The starting design is a 126-residue nanobody that sits against helices and adjoining loops of its target, a dATP/dGTP diphosphohydrolase N-terminal domain-containing protein from Hyphomicrobiales. All structures and outcomes described here come from computed predictions, not from measurements of binding.

Target sequence: MKSSSYLPRPRGFKHRSAGRDLCRENTIDPAANDEIAVDRFGEAMKAKLAVKREQGYGGWDDKEQCSAEHLSRLLREHVEKGDPVDVANFAMMLYQRGERIK

Starting nanobody sequence: DVQLVESGGGLVQAGGSLRVSCAASGRTSSIDKTGWFRQAPGKEREFVAAIKLSSGRTYYADSVKGRFTISRDSAKNTVYLQMNSLKPEDTAVYYCAAILKIGYIGVGDEANYAYWGQGTQVTVSS

Computed backbone of the complex, before any changes:
Amino acid sequence: MKSSSYLPRPRGFKHRSAGRDLCRENTIDPAANDEIAVDRFGEAMKAKLAVKREQGYGGWDDKEQCSAEHLSRLLREHVEKGDPVDVANFAMMLYQRGERIK
Amino acid sequence: DVQLVESGGGLVQAGGSLRVSCAASGRTSSIDKTGWFRQAPGKEREFVAAIKLSSGRTYYADSVKGRFTISRDSAKNTVYLQMNSLKPEDTAVYYCAAILKIGYIGVGDEANYAYWGQGTQVTVSS
């Protein structure tokens, strides 16, 4: 009765429905909103990595041929370009390698 | 150091074919990928194709896909660019270039190539 606001309806009509709620809708709580945002960002990260693989990029996990200093320089360059997905991917690479930004 | 020498350029009629070669010498084991760029008069140099020497994986610019094939002969330290269905707009100096086994870098940016050949002229007449 109350607020109201938040309730259901996916079902039908009036059909009654008045009353009872409905539209509840759904209001996503803050924790669920964070999870959705992270998942969507993760999909963007994966899509960008696929594009980079088609451009010949690779080998970030080979610590001998791809240094943390190199990844860190790329991260900073992409901060200057304003590319948040690229920055996140370089941060992910350093994180997966157990390394700090150098 | 790595040295790269192109050969095989020449004059060919539109619709024809030509193969250019890139022979590498010196510290060839340091090369990760060999690529081809081209520069037409009055234009910026542009990426054409590249091949990863260890796996044979190939990369092509959209403008040449389906017409050009890059390949390698590891025993001769040589990379080939077979150019078929040539058009007048393919006229350019073709350069081979090498990416070393260093870093996380792509094939399309000429700044990523550490060594360059002197180029070979390909001219496609109408």
């Amino acid at each position: 009765m109350k607020s109201s606001s938040y309730l259901p309806r996916p079902r039908g009509f009036k059909h009654r429905s008045a009353g009872r709620d409905l539209c509840r809708e759904n209001t996503i709580d803050p924790a669920a909103n964070d999870e959705i945002a992270v998942d969507r960002f993760g999909e963007a990260m994966k899509a960008k990595l696929a594009v980079k693989r088609e451009q010949g990029y690779g080998g970030w996990d080979d610590k001998e041929q791809c240094s943390a200093e190199h990844l860190s320089r790329l991260l900073r360059e992409h901060v200057e370009k304003g590319d948040p997905v690229d920055v996140a991917n370089f941060a992910m690479m350093l994180y997966q390698r157990g390394e700090r930004i150098k | 150091d790595v040295q790269l020498v192109e050969s095989g350029g020449g004059l060919v009629q539109a619709g024809g074919s030509l193969r250019v070669s890139c022979a590498a010498s010196g510290r060839t084991s340091s090369i990760d990928k060999t690529g081809w760029f081209r520069q037409a008069p009055g234009k910026e140099r542009e990426f054409v194709a590249a091949i990863k020497l260890s796996s044979g994986r190939t990369y092509y610019a959209d403008s040449v896909k389906g017409r050009f094939t890059i390949s390698r002969d590891s025993a001769k330290n040589t990379v080939y660019l077979q150019m078929n269905s040539l058009k007048p707009e393919d006229t350019a100096v073709y350069y081979c270039a090498a990416i070393l086994k260093i870093g996380y870098i792509g094939v399309g940016d000429e700044a990523n190539y550490a060594y360059w050949g002197q180029g070979t002229q390909v001219t496609v007449s109408s």

Residues are numbered sequentially along each chain, without an antibody numbering scheme. In the binder's CDR3, Tyr104 rests against target Tyr57, Gly58, Trp60, Leu74, Phe90 and Met93, while its backbone hydrogen-bonds to target His70. On either side, binder Gly103 and Val107 form backbone-to-backbone hydrogen bonds with target Gln65 and Gln55, respectively, and binder Lys101 leans on Gln65. From CDR2, Arg57 forms a salt bridge with target Glu54, and Tyr59 lies along target Glu54, Gln55 and Gly56. From CDR1, Lys33 touches target Gly56 and hydrogen-bonds to its backbone. Each step mutates the current lead, initially this design, and is judged against it.

Carrying Tyr104Pro in CDR3, the binder forms a predicted interaction with the target that is far weaker than that of the starting design. The tyrosine's contacts with a largely aromatic and hydrophobic patch give way to a complex that cannot be modelled reliably. Proline removes the aromatic ring, lacks an amide hydrogen and constrains the backbone, any of which could account for the loss.

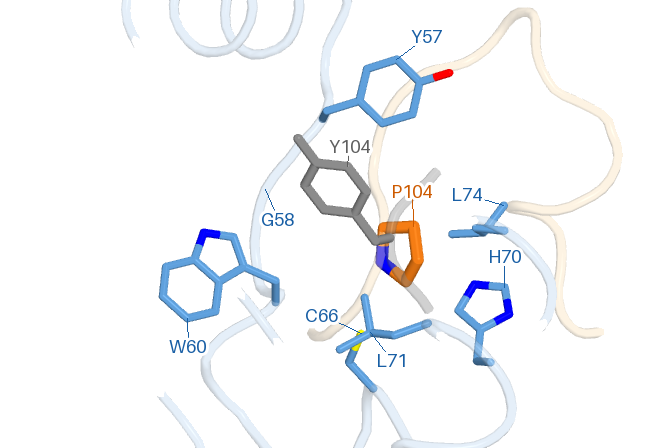
Tyr104Pro is shown with the old side chain in gray, the new one in orange, and target residues including Tyr57, Trp60, His70 and Leu74 in blue. Throughout, dashed lines are the polar contacts of just the one model drawn; the text counts only contacts that most of the models share.

When introduced in the second step, the CDR3 mutation Asn112Asp improves predicted binding. Neither the neutral amide nor the negatively charged carboxylate that replaces it keeps a lasting contact with the target, so the contacts do not explain the gain. This variant becomes the current lead.

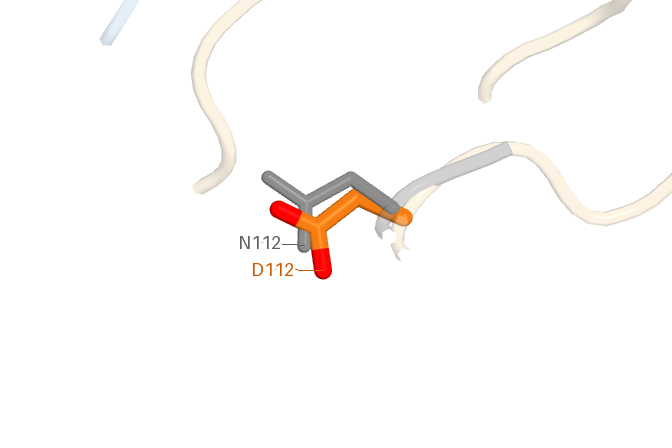
Asn112Asp is shown, with no target residue near enough to draw.

With the current lead as the baseline, Asp32Ser in CDR1 and Lys101His in CDR3 together leave predicted affinity about the same. Binder position 32 has no stable contact before or after, and Lys101, which only grazes target Gln65 in this lead, becomes a histidine with no regular partner. Binder Lys33 also stops packing against target Gly56. These contacts appear to matter little, and the pair is not carried forward.

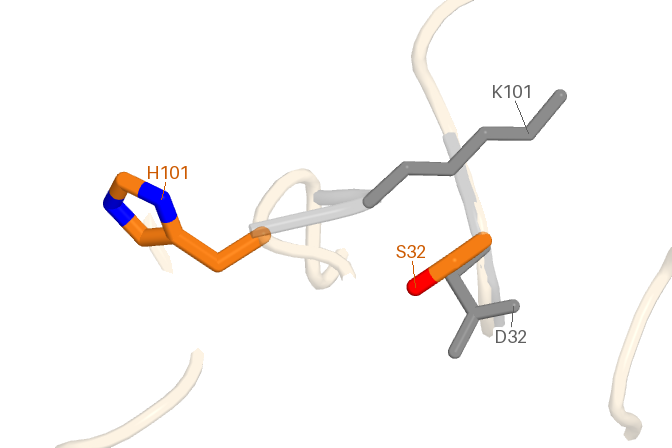
Lys101His and Asp32Ser are shown with the old binder laid onto the new pose and no target residue within drawing range.

What the CDR3 mutations Tyr104Ser and Gly106Pro produce is much weaker predicted binding. The binder no longer has a dependable placement. Serine is too small and polar to cover the patch as tyrosine does, while proline stiffens a position where glycine skims target Gln55, Gly56 and Tyr57. Either could be responsible.

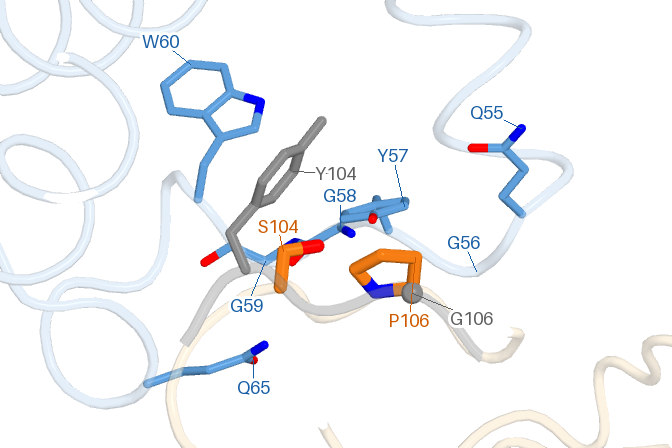
Tyr104Ser and Gly106Pro are laid onto the earlier design's pose, beside target Gln55 through Trp60 and Gln65.

With Gly103Phe and Tyr104Leu, the binder's modelled interaction is far weaker than that of the current lead. In the lead, binder Gly103 hydrogen-bonds to target Gln65, right beside the tyrosine's seat on the hydrophobic patch; the variant has no trustworthy pose. A phenyl group may crowd this close backbone approach, and leucine, although hydrophobic, lacks tyrosine's flat ring. The step does not separate these effects.

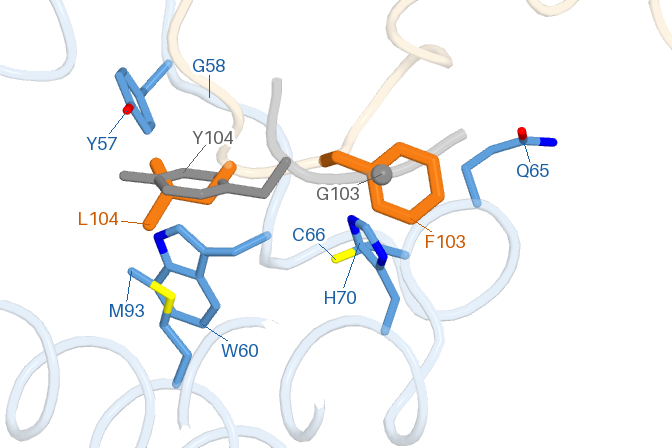
Gly103Phe and Tyr104Leu are shown with target residues including Tyr57, Trp60, Gln65, His70 and Met93.

Introduced together into CDR3, Ile102Leu and Val107Gln severely impair predicted binding. Beforehand, binder Ile102 brushes target Gln65 and Val107 pairs its backbone with that of target Gln55; afterwards, the binder's position is uncertain. Glutamine could in principle make the same backbone bond, but both mutations remove a β-branched side chain, which may help to shape the loop.

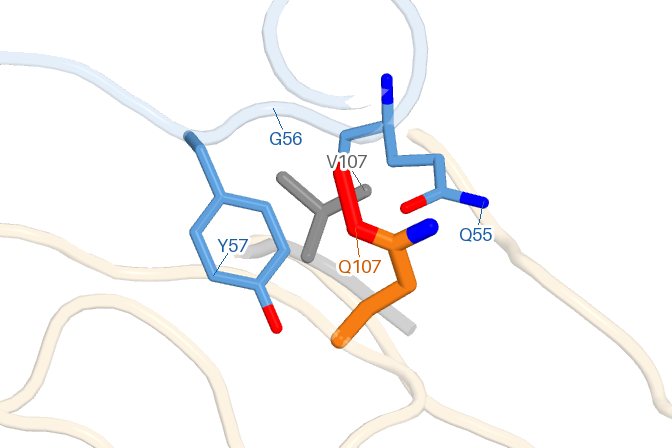
Val107Gln is shown beside target Gln55, Gly56 and Tyr57.

Relative to the current lead, Gly106Glu alone sharply lowers predicted affinity. The glycine's light contact with target Gln55, Gly56 and Tyr57 is replaced by no well-defined arrangement at all. A residue can therefore matter while contributing little contact: glycine probably lets CDR3 pass close to the target loop, or adopt a backbone conformation that is difficult for other residues.

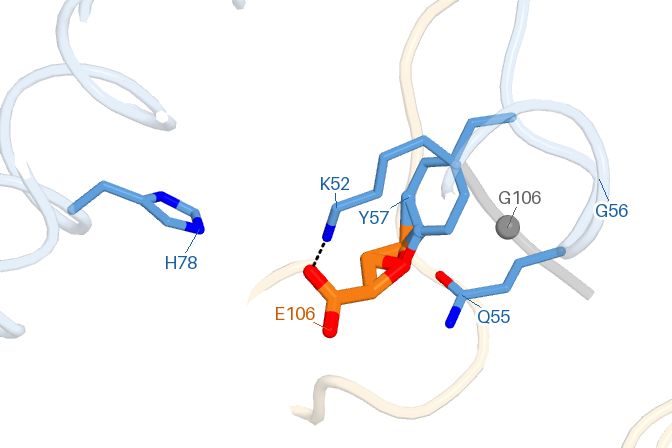
Gly106Glu is shown with target Lys52, Gln55, Gly56, Tyr57 and His78.

In the eighth step, Ile105Phe and Gly106Ile produce much weaker computed binding. Binder Ile105 only just reaches target Gly56 and Tyr57 in the lead, and with both positions enlarged the nanobody cannot be placed with confidence. The result fits a need for glycine at 106, although a contribution from the phenylalanine cannot be excluded.

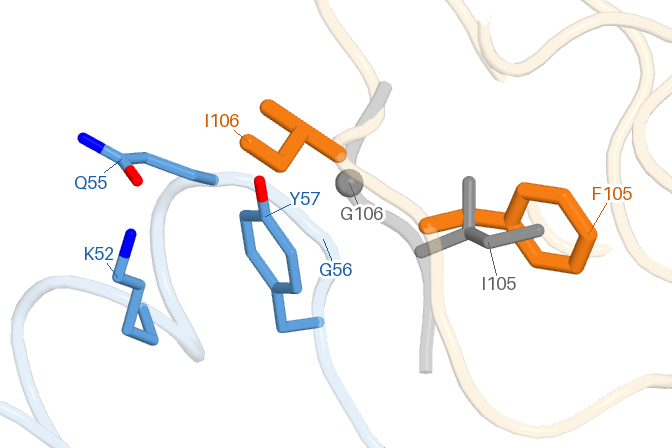
Ile105Phe and Gly106Ile are laid onto the earlier design's pose, near target Lys52, Gln55, Gly56 and Tyr57.

Carrying Arg57Ser in CDR2, the binder is predicted to interact more weakly than the current lead does. The short, neutral serine gives up the salt bridge to target Glu54 and finds no substitute. Elsewhere, binder Tyr59 loses its packing on target Gln55, and binder Lys101 settles against target Gln65. The backbone bond to target His70 passes from binder Tyr104 to Gly103, while Tyr104 pairs with the backbone of target Gly58. The new contacts apparently do not make up for the missing charge pair.

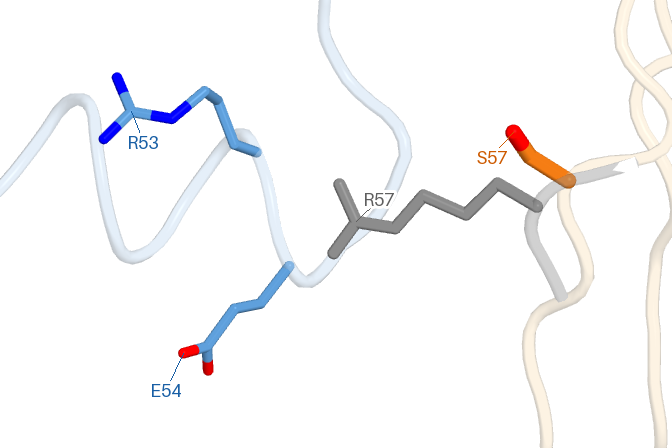
Arg57Ser is shown with target Arg53 and Glu54.

When introduced into CDR3, Val107Ile impairs modelled binding. Isoleucine keeps the backbone bond to target Gln55, and its larger side chain adds packing against Gln55 and Gly56. However, the surrounding contacts shift just as they do with Arg57Ser, including the loss of binder Tyr59's contact with Gln55. The added bulk may nudge the binder out of its preferred seating, so that more local packing does not give a better interface.

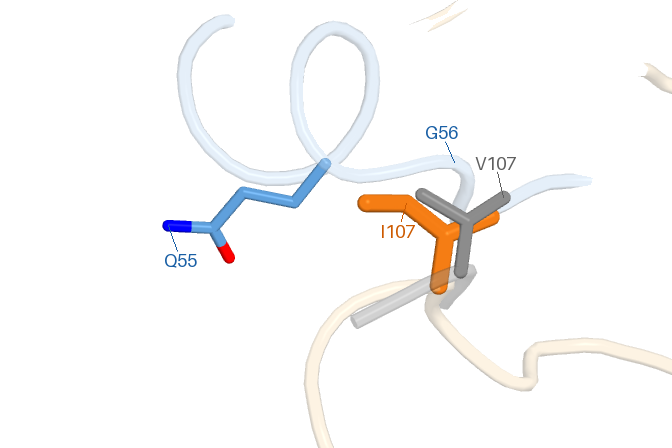
Val107Ile is shown next to target Gln55 and Gly56.

Against the same baseline, Tyr59His in CDR2 and Tyr104Ile in CDR3 greatly lower expected affinity. The pair alters both the ring lying along target Glu54 to Gly56 and the ring on the hydrophobic patch, and no reliable complex emerges. Earlier steps make the loss of Tyr104 a plausible cause, leaving the effect of the histidine unknown.

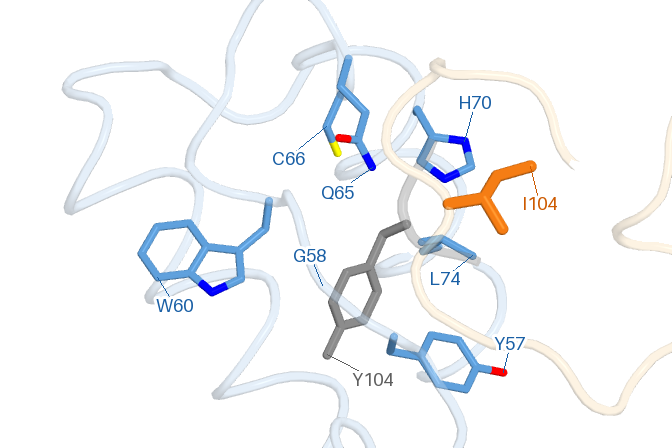
Tyr104Ile is laid onto the earlier design's pose, among target residues including Tyr57, Trp60, His70 and Leu74.

What Lys101Tyr and Val107Thr produce in the twelfth step is far weaker predicted binding. Neither the lysine's glancing contact with target Gln65 nor the valine's backbone bond to target Gln55 can be followed into the variant, whose pose is unresolved. Threonine resembles valine in shape but is polar, which may be unwelcome at 107; equally, a bulky ring at 101 may disturb CDR3.

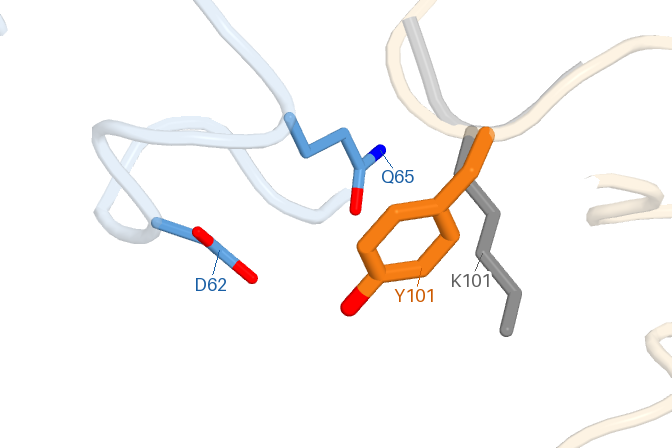
Lys101Tyr is laid onto the earlier design's pose, near target Asp62 and Gln65.

Bearing Gly103Val and Ile105His, the binder forms a much weaker modelled interaction than the current lead. The glycine's hydrogen bonding to target Gln65 and the isoleucine's slight contact with target Gly56 and Tyr57 give way to an uncertain placement. As with phenylalanine, a side chain at 103 may obstruct the backbone's approach, though neither replacement is tested alone.

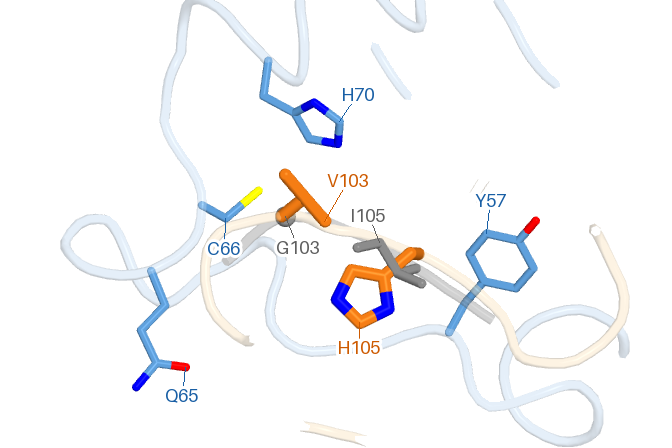
Gly103Val and Ile105His are shown with target Tyr57, Gln65, Cys66 and His70.

Introduced as a pair, Thr34Ile in CDR1 and Ser54Lys in CDR2 improve predicted binding. Neither binder position holds a persistent contact with the target before or after. An indirect effect on loop support or charge is conceivable, but the contacts offer no explanation and neither mutation can take sole credit. Both join Asn112Asp in the current lead.

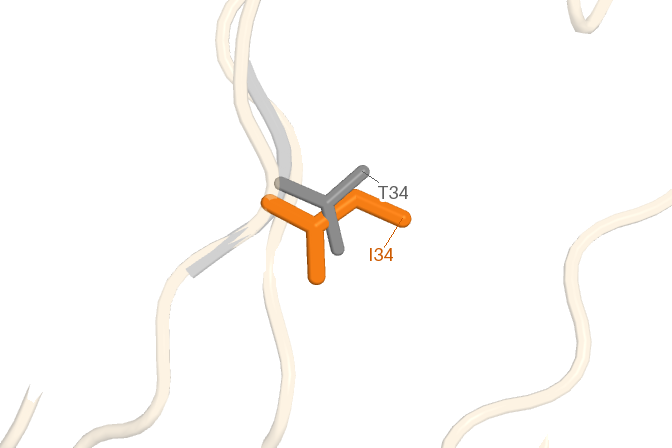
Thr34Ile is shown, with no target residue close enough to appear.

With this new lead as the baseline, Tyr104Leu and Ile105Met lower predicted affinity by a wide margin. Here the pose remains interpretable. Leucine keeps contact with target Gly58, Trp60, Leu74, Phe90 and Met93, adds Cys66 and Leu71, and bonds to the Gly58 backbone, but loses Tyr57 and the bond to His70. Methionine only brushes target Gly56, Tyr57 and His70, while binder Gly103 exchanges its hydrogen bonding with target Gln65 for a bond to His70. Hydrophobicity alone thus seems insufficient at 104, where the ring may also align the neighbouring backbone, although methionine could share the blame.

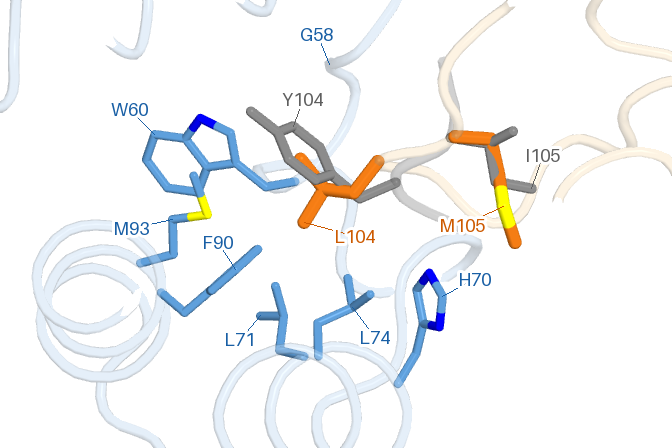
Tyr104Leu and Ile105Met are shown with target Gly58, Trp60, His70, Leu71, Leu74, Phe90 and Met93.

What Ser55Asp in CDR2 and Ile105Tyr in CDR3 produce is tighter predicted binding. Binder position 55 makes no sustained contact in either form. At 105, the marginal contacts of isoleucine are replaced by a tyrosine resting against target His70, a favourable kind of ring pairing, and binder Ile102 now packs against target Gln65. This packing is a plausible source of the gain, but the aspartate may also contribute. Both mutations are kept.

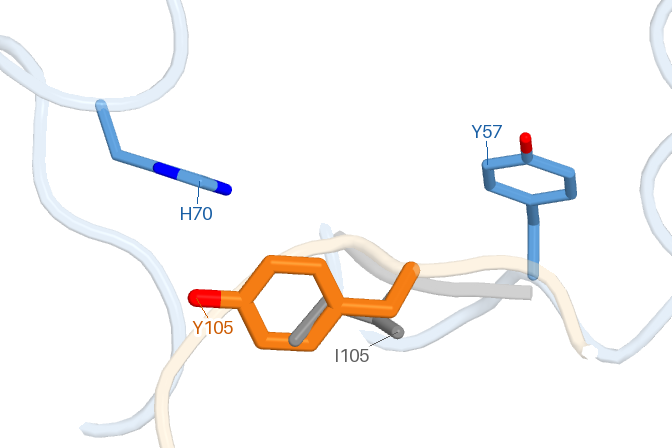
Ile105Tyr is shown with target Tyr57 and His70.

The best design overall carries Thr34Ile, Ser54Lys, Ser55Asp, Ile105Tyr and Asn112Asp. It is predicted to bind far better than the starting nanobody, and its interface is modelled with confidence.

Final nanobody sequence: DVQLVESGGGLVQAGGSLRVSCAASGRTSSIDKIGWFRQAPGKEREFVAAIKLKDGRTYYADSVKGRFTISRDSAKNTVYLQMNSLKPEDTAVYYCAAILKIGYYGVGDEADYAYWGQGTQVTVSS

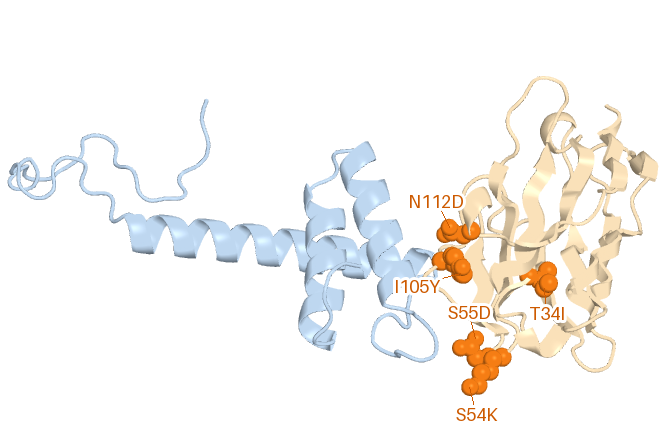
The whole final complex is shown with the target in pale blue, the binder in pale orange, and side chains that differ from the start as orange spheres.

For this target, the predictions favor a binder whose CDR3 places Tyr104 on the patch formed by target Tyr57, Gly58, Trp60, Leu74, Phe90 and Met93. They favor glycine at binder positions 103 and 106, and valine at 107, where even isoleucine does worse, with the loop's backbone bonded to target Gln65 and Gln55. The best design adds Tyr105 against target His70 and Ile102 against target Gln65. Outside CDR3, it keeps a positive Arg57 opposite target Glu54, an aromatic Tyr59 along target Glu54 to Gly56, and Lys33 bonded to the backbone of that glycine. Binder positions without direct contacts are also worth varying, since every predicted gain includes such a change. The predictions argue against replacing Tyr104 with proline or a small or aliphatic residue, adding side chains at 103 or 106, making 107 larger or polar, and removing the charge at 57, with the caution that several of these preferences rest on paired mutations.